Engineer: The target is a Clan AA aspartic protease from Archaea, and the binder is an antibody Fv with a heavy chain (HC) and a light chain (LC).
Target sequence: MKGFFRLGSPIIELKIEGRKVEALLDTGFNGHILLPNSIIQELGLDQIGISDYVTASGDNSFTKVYAGKILFLEEEIEVPILSTDADFALAGMELFDSCKIMIERKKEIVEVVKSR
Starting binder: VH: EVQLQQSGPELVQPGASVKISCKTSGYNFGYGRIHWVKQSHGKSLEWIGGIKPRYDEASYKQSFKDKATLTVDKSSSTAYMELNSLTSEDSAVYYCATRQYRYWGQGTLVTVSA VL: DILLTQSPAILSVSPGERVSFSCRASQSILIALHWFQQRINGSPRLLIEYANELQSGIPSRFSGSGSGTDFTLTINSVESEDIADYYCQQALSIPSTFGSGTKLEIK

The predicted pose of the binder on its target:
């Protein structure tokens, strides 16, 4: 699969339950997909979990976890999808577990292939 | 505007079957799950099952597995629920809902006469 | 299956009063509790998602709180249009389950 650069950041296009979604390729994100809540609501994704954490203000905060089928490298797979209040999506390292990622910043090249 | 329009009331005899329709508009029919919910005589709501139209994938509450069959017609953006072998216990209002229960049909009254 | 127990069965209040609805889950569902309103002859209407997230178009007099097993829906100042049945729901565990409901009456 080929991605592209936008404003200096590597982007890939995902198809999530038939919807095209542009996601930032984020090697610092250790999940599969982080998706804006507006897109999760549009797609009506099923909830499958909640995790909790404490914010800097000392309040409990919760990350909602949903299930979504994606078309990734010509395979349909079901993955956990985390929600965010941000307006952009992330693709993280769990999605790329068996992949080679090539990023050439100067040439604006982003490629993802299976490692085998 | 998302809308779910259900078929009209049914008066049926014990042992018969009924097929309730839920016609959707105003959103992508391939997105999400359509849920079916039973409400007996103004009582609590009971989840029957749900279907993902994009994948033609249905799931059921165990107690409804042999009672209800969920199907879709993608060309008409319509979901269906068939209830078989009707008894007086099946007399209820039946709802369809979608987009994580944000939109509901108007309900279909099923009355199984003695 | 996760059992949701609502109490009381009936709340009878005067206009302008504060009212609270209780929902208790048989096991922890963290914040995965949702609240619905159903007026007479009407369909259910989602009020609050995930314990405290007020849905678009719902008046700000409605609020929700709680986590784990104990949850509360509150109407700060009841209006006549709030006459309805109120249900809690969890959709985290299959099958999805609803509480038995609380009927709100205005004196």
Every structure and every binding effect discussed here is computed; none has been measured.
Numbering each chain sequentially, the first step is HC Gly30Leu, in CDR-H1. What does that residue do?

Analyst: Gly30 makes no steady contact with the target. The swap is predicted to be beneficial, so Leu30 is carried forward. Leu30 doesn't settle on the target either. Elsewhere, HC Lys52 gains a salt bridge with target Glu78 and HC Arg102 a hydrogen bond to target Gln41, while LC Leu92 loses its contact with target Ile48. How a side chain that touches nothing would bring this about is not visible in the contacts.

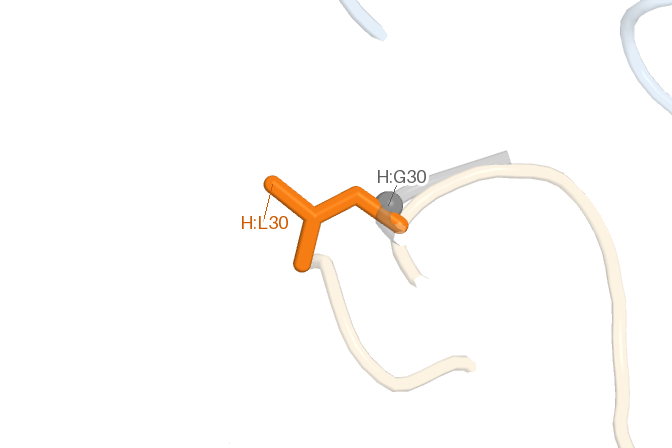
Close-up of HC Gly30Leu, with the old side chain gray and the new one orange; target residues are blue where drawn, but none is close enough here. Only one of the repeated predictions is pictured each time, with dashes for its possible hydrogen bonds; only those that persist from model to model count as bonds in the text.

Engineer: Next is HC Arg99Phe, in CDR-H3, on the best design so far.

Analyst: The Arg99 side chain hydrogen-bonds to the backbone of target Gln41 and Glu42. Replacing it is predicted to be neutral, and Arg99 stays. Phe99 can't make those hydrogen bonds; it lies against target Gly44 instead, and the Lys52 salt bridge with Glu78 disappears. Perhaps the new nonpolar contact roughly pays for the polar ones lost.

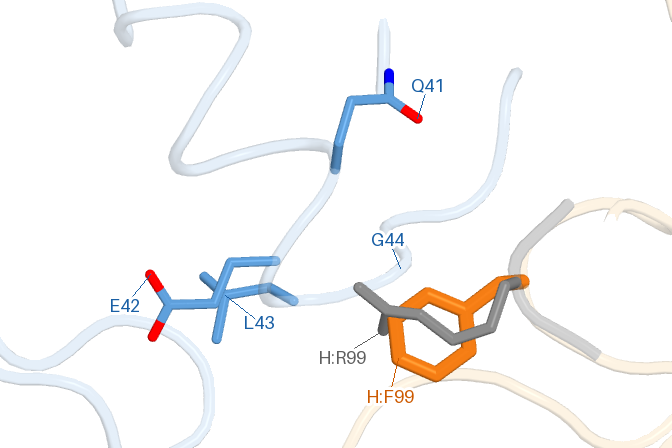
Close-up of HC Arg99Phe with target Gln41, Glu42, Leu43 and Gly44.

Engineer: Now CDR-H2, with HC Tyr55Asn. What is at stake there?

Analyst: Tyr55 rests against three target residues, Glu17, Lys69 and Glu76. With Asn the design scores far below the best design so far, so Tyr55 stays. The model gives no trustworthy placement for the variant, which means its new contacts can't be read. A likely reason is that Asn is too small, and lacks the aromatic ring, to cover the same surface.

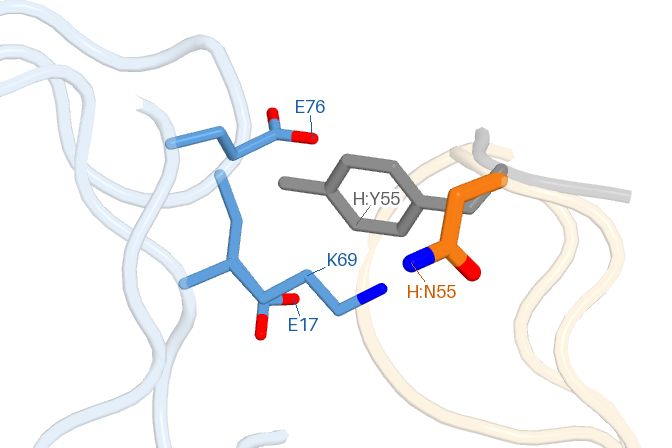
Close-up of HC Tyr55Asn, the variant laid onto the earlier design's pose, with target Glu17, Lys69 and Glu76.

Engineer: On the light chain, the next swap is Tyr50His, in CDR-L2.

Analyst: LC Tyr50 hydrogen-bonds to target Gln47 and lies against Gln47, Ile50 and Lys64. The model ranks the His version about level, and Tyr50 is retained. His50 keeps the hydrogen bond and its contacts with Gln47 and Lys64 but loses Ile50. LC Leu92 picks up Gln47 and Ile48, while several heavy-chain contacts with Glu17, Glu76 and Glu78 drop out. His is a smaller ring, yet still aromatic and polar, which may be why so much of Tyr's role is preserved.

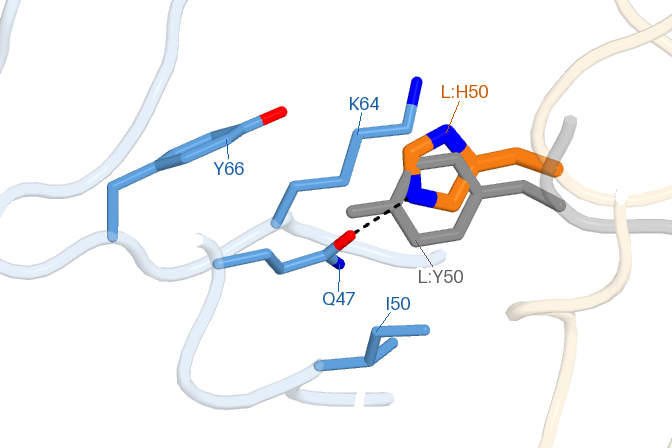
Close-up of LC Tyr50His with target Gln47, Ile50, Lys64 and Tyr66.

Engineer: Back to HC position 55, this time Tyr55Arg. Arg is long, and two of the target residues there are acidic.

Analyst: Tyr55 still touches Glu17, Lys69 and Glu76. The Arg variant is much less likely to bind, by the model, and is not kept. Again there is no reliable placement to inspect. Arg has length and a charge that could suit the two glutamates, but it would also sit near the positive Lys69 and has no aromatic ring, so the ring may matter more than reach.

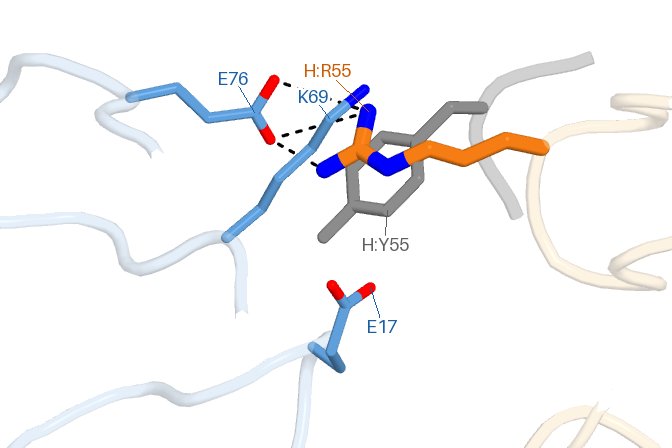
Close-up of HC Tyr55Arg with target Glu17, Lys69 and Glu76.

Engineer: The next step is LC Ile29Leu, in CDR-L1.

Analyst: Ile29 has no steady contact with the target. The Leu version ranks higher than the best design so far and replaces it. Leu29 makes no steady contact either, and no other contact changes. The two side chains are equally greasy and nearly the same size, so the contacts leave this gain unexplained.

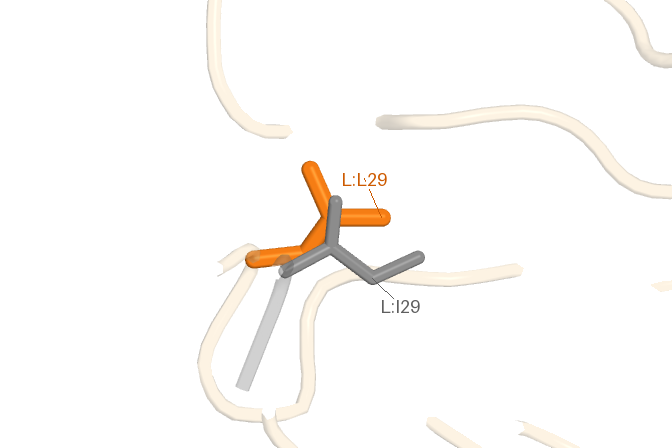
Close-up of LC Ile29Leu; no target residue is close enough to be drawn.

Engineer: With LC Leu29 in place, a third replacement at HC position 55: Tyr55Leu.

Analyst: The old residue's contacts are the same three, Glu17, Lys69 and Glu76. Predicted binding is far weaker with Leu, so Tyr55 remains. This variant has no dependable pose either. Small and polar, long and charged, and now nonpolar side chains have all failed here in the model. What they share is the lack of Tyr's aromatic ring, which is the simplest inference.

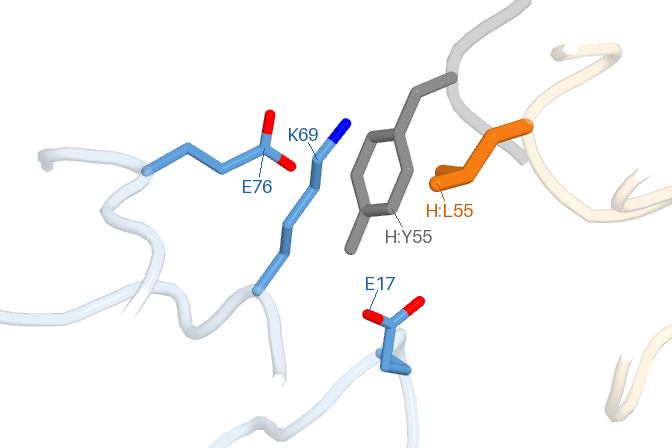
Close-up of HC Tyr55Leu with target Glu17, Lys69 and Glu76.

Engineer: Now three heavy-chain swaps at once: Glu57Asp in CDR-H2, with Gln100Gly and Arg102Lys in CDR-H3.

Analyst: Glu57 forms a salt bridge with target Lys69. Gln100 hydrogen-bonds through its side chain to the backbone of Leu45 and rests against Gln47, and Arg102 hydrogen-bonds to Gln41. Together the swaps are predicted to be strongly deleterious, and none is kept. Asp57 now has only a marginal contact with Lys69, Gly100 has none, and Lys102 keeps the bond to Gln41. Asp is shorter than Glu and Gly has no side chain, so both losses make sense, but the blame can't be divided among the three.

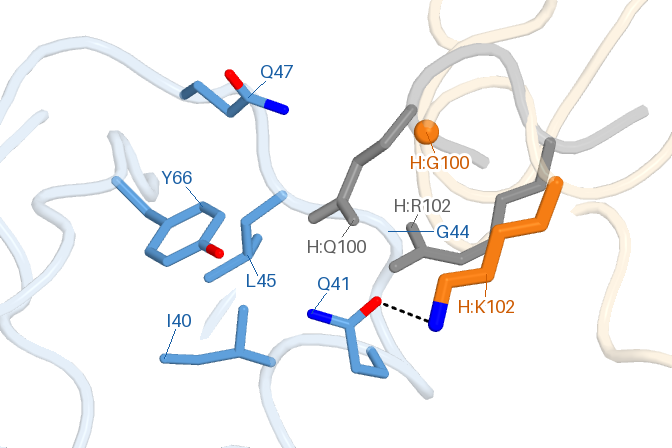
Close-up of HC Gln100Gly and Arg102Lys with target Ile40, Gln41, Gly44, Leu45, Gln47 and Tyr66.

Engineer: LC Ala51Val follows, in CDR-L2.

Analyst: Ala51 has no steady contact with the target. The swap makes no real difference to predicted binding, and Ala51 stays. Val51 is slightly larger but doesn't reach the target either, which fits a neutral result.

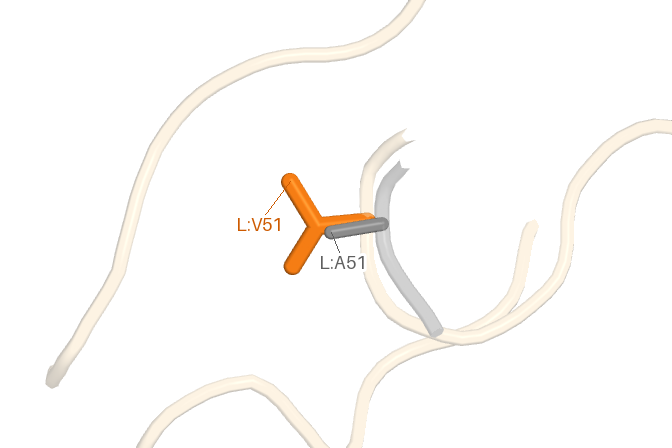
Close-up of LC Ala51Val; no target residue is close enough to be drawn.

Engineer: Another triple: HC Asp56Gly in CDR-H2, plus LC Leu92Ala and Ser93Gly in CDR-L3.

Analyst: HC Asp56 and LC Ser93 make no steady contact, and LC Leu92 only grazes target Ile48, Gly49 and Ile50. The combination scores above the best design so far, and all three swaps are carried forward. Ala92 still grazes Ile48 and Gly49, and neither new Gly touches the target. Little contact was there to lose, but which swap helps, and how, remains open.

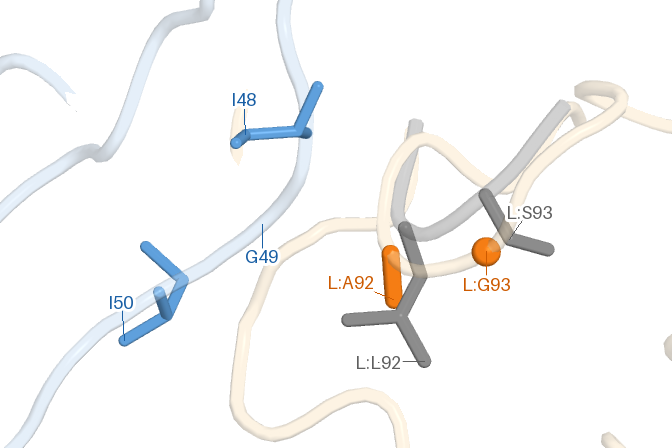
Close-up of LC Leu92Ala and Ser93Gly with target Ile48, Gly49 and Ile50.

Engineer: On that new background, HC Gly32Ile, in CDR-H1.

Analyst: Gly32 pairs with target Leu43 through a hydrogen bond between the two backbones. With Ile the design ranks far lower, so Gly32 stays. The variant's placement is too uncertain to show what replaces that bond. Ile is much bulkier than Gly, and there may be no room for it so close to the target.

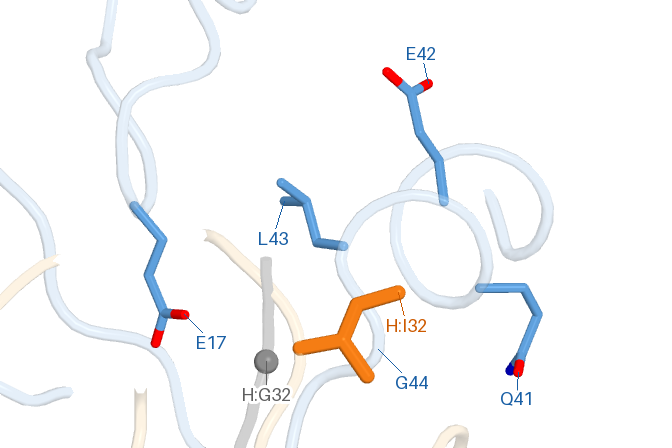
Close-up of HC Gly32Ile, the variant laid onto the earlier design's pose, with target Glu17, Gln41, Glu42, Leu43 and Gly44.

Engineer: LC Tyr50His comes round again, now on the updated design. Does the background matter?

Analyst: Here Tyr50 lies against target Gln47, Ile50 and Lys64. This time the swap is predicted to be deleterious, and Tyr50 is kept. His50 hydrogen-bonds to Gln47 and still meets Lys64, but it loses Ile50, and LC His34 loses its own hydrogen bond to Gln47. The smaller ring gives up Ile50 in both backgrounds, so that loss alone can't explain why the result changes from neutral to worse.

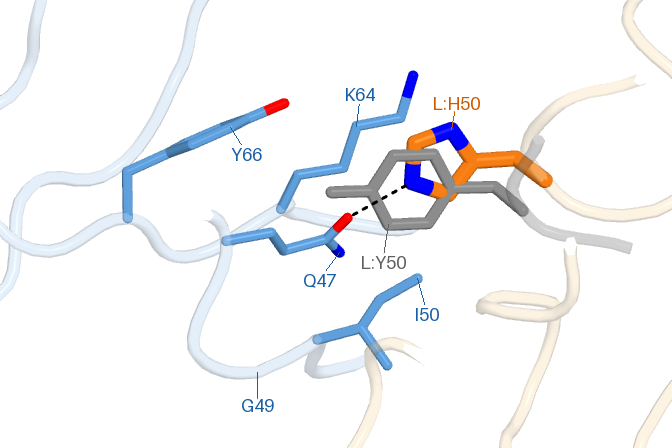
Close-up of LC Tyr50His with target Gln47, Gly49, Ile50, Lys64 and Tyr66.

Engineer: Next, LC Ala32Gly, in CDR-L1. It removes a single methyl group.

Analyst: Ala32 has only a light contact with target Gly49 and Ile50. Even so, the variant is far less likely to bind, by the model, and Ala32 stays. Gly32 touches nothing, and on the heavy chain Lys52 loses its salt bridge with Glu78 while Arg54 loses its hydrogen bond to the backbone of Glu17. The missing methyl accounts for the local loss, but not clearly for so large a drop.

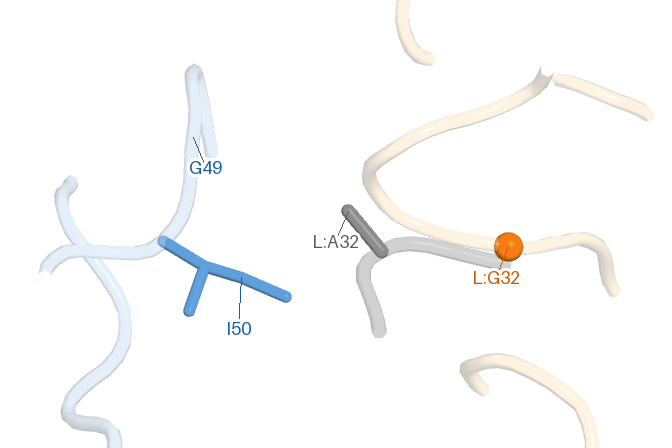
Close-up of LC Ala32Gly with target Gly49 and Ile50.

Engineer: A triple across both chains: HC Arg33Trp, HC Tyr55Arg and LC Tyr50Leu.

Analyst: HC Arg33 forms a salt bridge with target Asp46. HC Tyr55 covers Glu17, Lys69 and Glu76, and LC Tyr50 lies against Gln47, Ile50 and Lys64. Predicted binding is much weaker, and all three original residues stay. No credible pose comes out. Tyr55Arg alone was already strongly unfavorable in an earlier background, so it may be enough to explain the drop; the other two can't be judged separately.

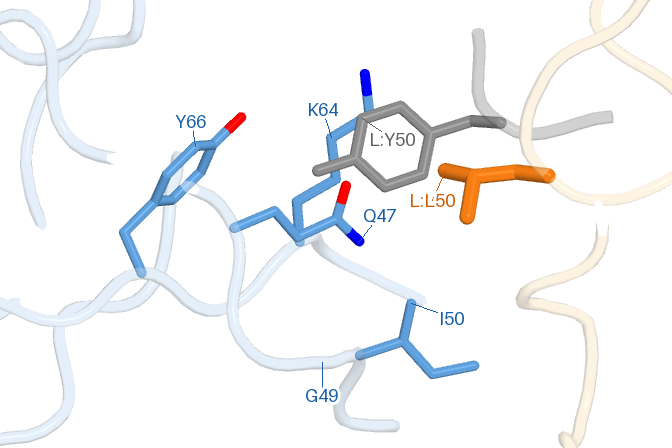
Close-up of LC Tyr50Leu with target Gln47, Gly49, Ile50, Lys64 and Tyr66.

Engineer: And LC Glu53Gly, in CDR-L2?

Analyst: Glu53 forms a salt bridge with target Lys64. The Gly variant scores far below the best design so far and is not kept. Gly53 touches nothing. LC Tyr50 gains a hydrogen bond to Gln47, but LC Glu49 loses one to the same residue, and LC Leu30 loses Phe62. Removing the negative charge opposite Lys64 is the likeliest reason.

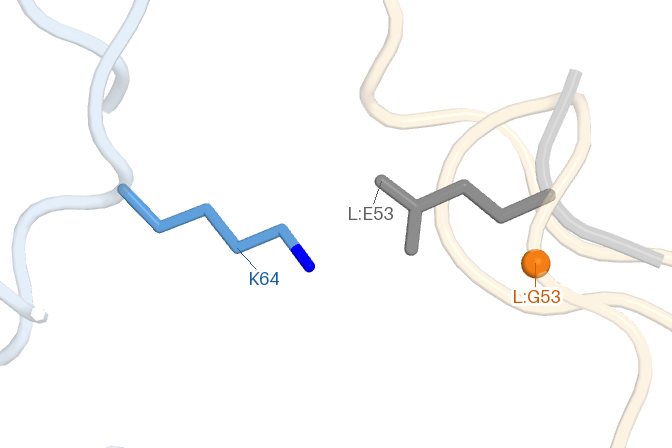
Close-up of LC Glu53Gly with target Lys64.

Engineer: Which design stands at the end?

Analyst: The one carrying HC Gly30Leu and Asp56Gly with LC Ile29Leu, Leu92Ala and Ser93Gly. It is predicted to bind far better than the starting design.
Final binder: VH: EVQLQQSGPELVQPGASVKISCKTSGYNFLYGRIHWVKQSHGKSLEWIGGIKPRYGEASYKQSFKDKATLTVDKSSSTAYMELNSLTSEDSAVYYCATRQYRYWGQGTLVTVSA VL: DILLTQSPAILSVSPGERVSFSCRASQSLLIALHWFQQRINGSPRLLIEYANELQSGIPSRFSGSGSGTDFTLTINSVESEDIADYYCQQAAGIPSTFGSGTKLEIK

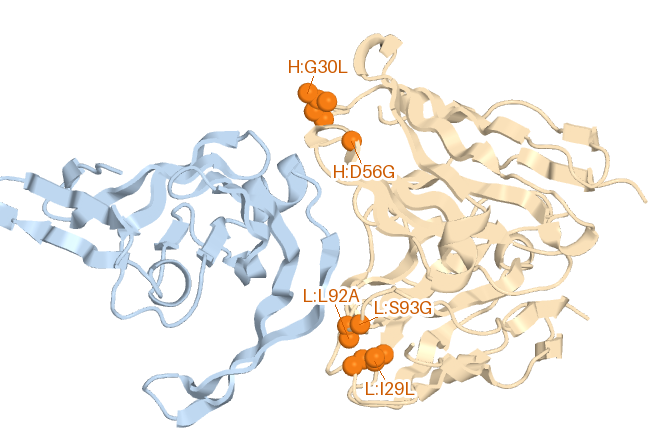
The whole final complex, target pale blue and binder pale orange, with the side chains that differ from the start as orange spheres.

Engineer: So what does this target want from a binder?

Analyst: The predictions favor keeping an aromatic Tyr at HC 55, against Glu17, Lys69 and Glu76; Asn, Arg and Leu all fail there. They favor an acidic Glu at LC 53 to face Lys64, a bare Gly at HC 32 beside Leu43, and Ala rather than Gly at LC 32. At LC 50, Tyr is the safer choice, since His is neutral in one background and worse in another.

Other positions carry more doubt. HC Glu57 and Gln100 have fitting contacts, with Lys69 and the backbone of Leu45, but were changed only together with Arg102. HC Arg33 matches Asp46 in charge, yet it too was changed only in company. HC Arg99 looks replaceable by Phe. HC Lys52 and Arg54, near Glu17, and LC Leu30 and Ile31, near Ile50, look suitable by charge or greasiness but were never tested.

What to avoid is bulk at HC 32, loss of the ring at HC 55 and loss of the charge at LC 53. The predicted gains all come from swaps at positions with little or no direct contact, so the model favors holding the main contacts fixed and exploring around them.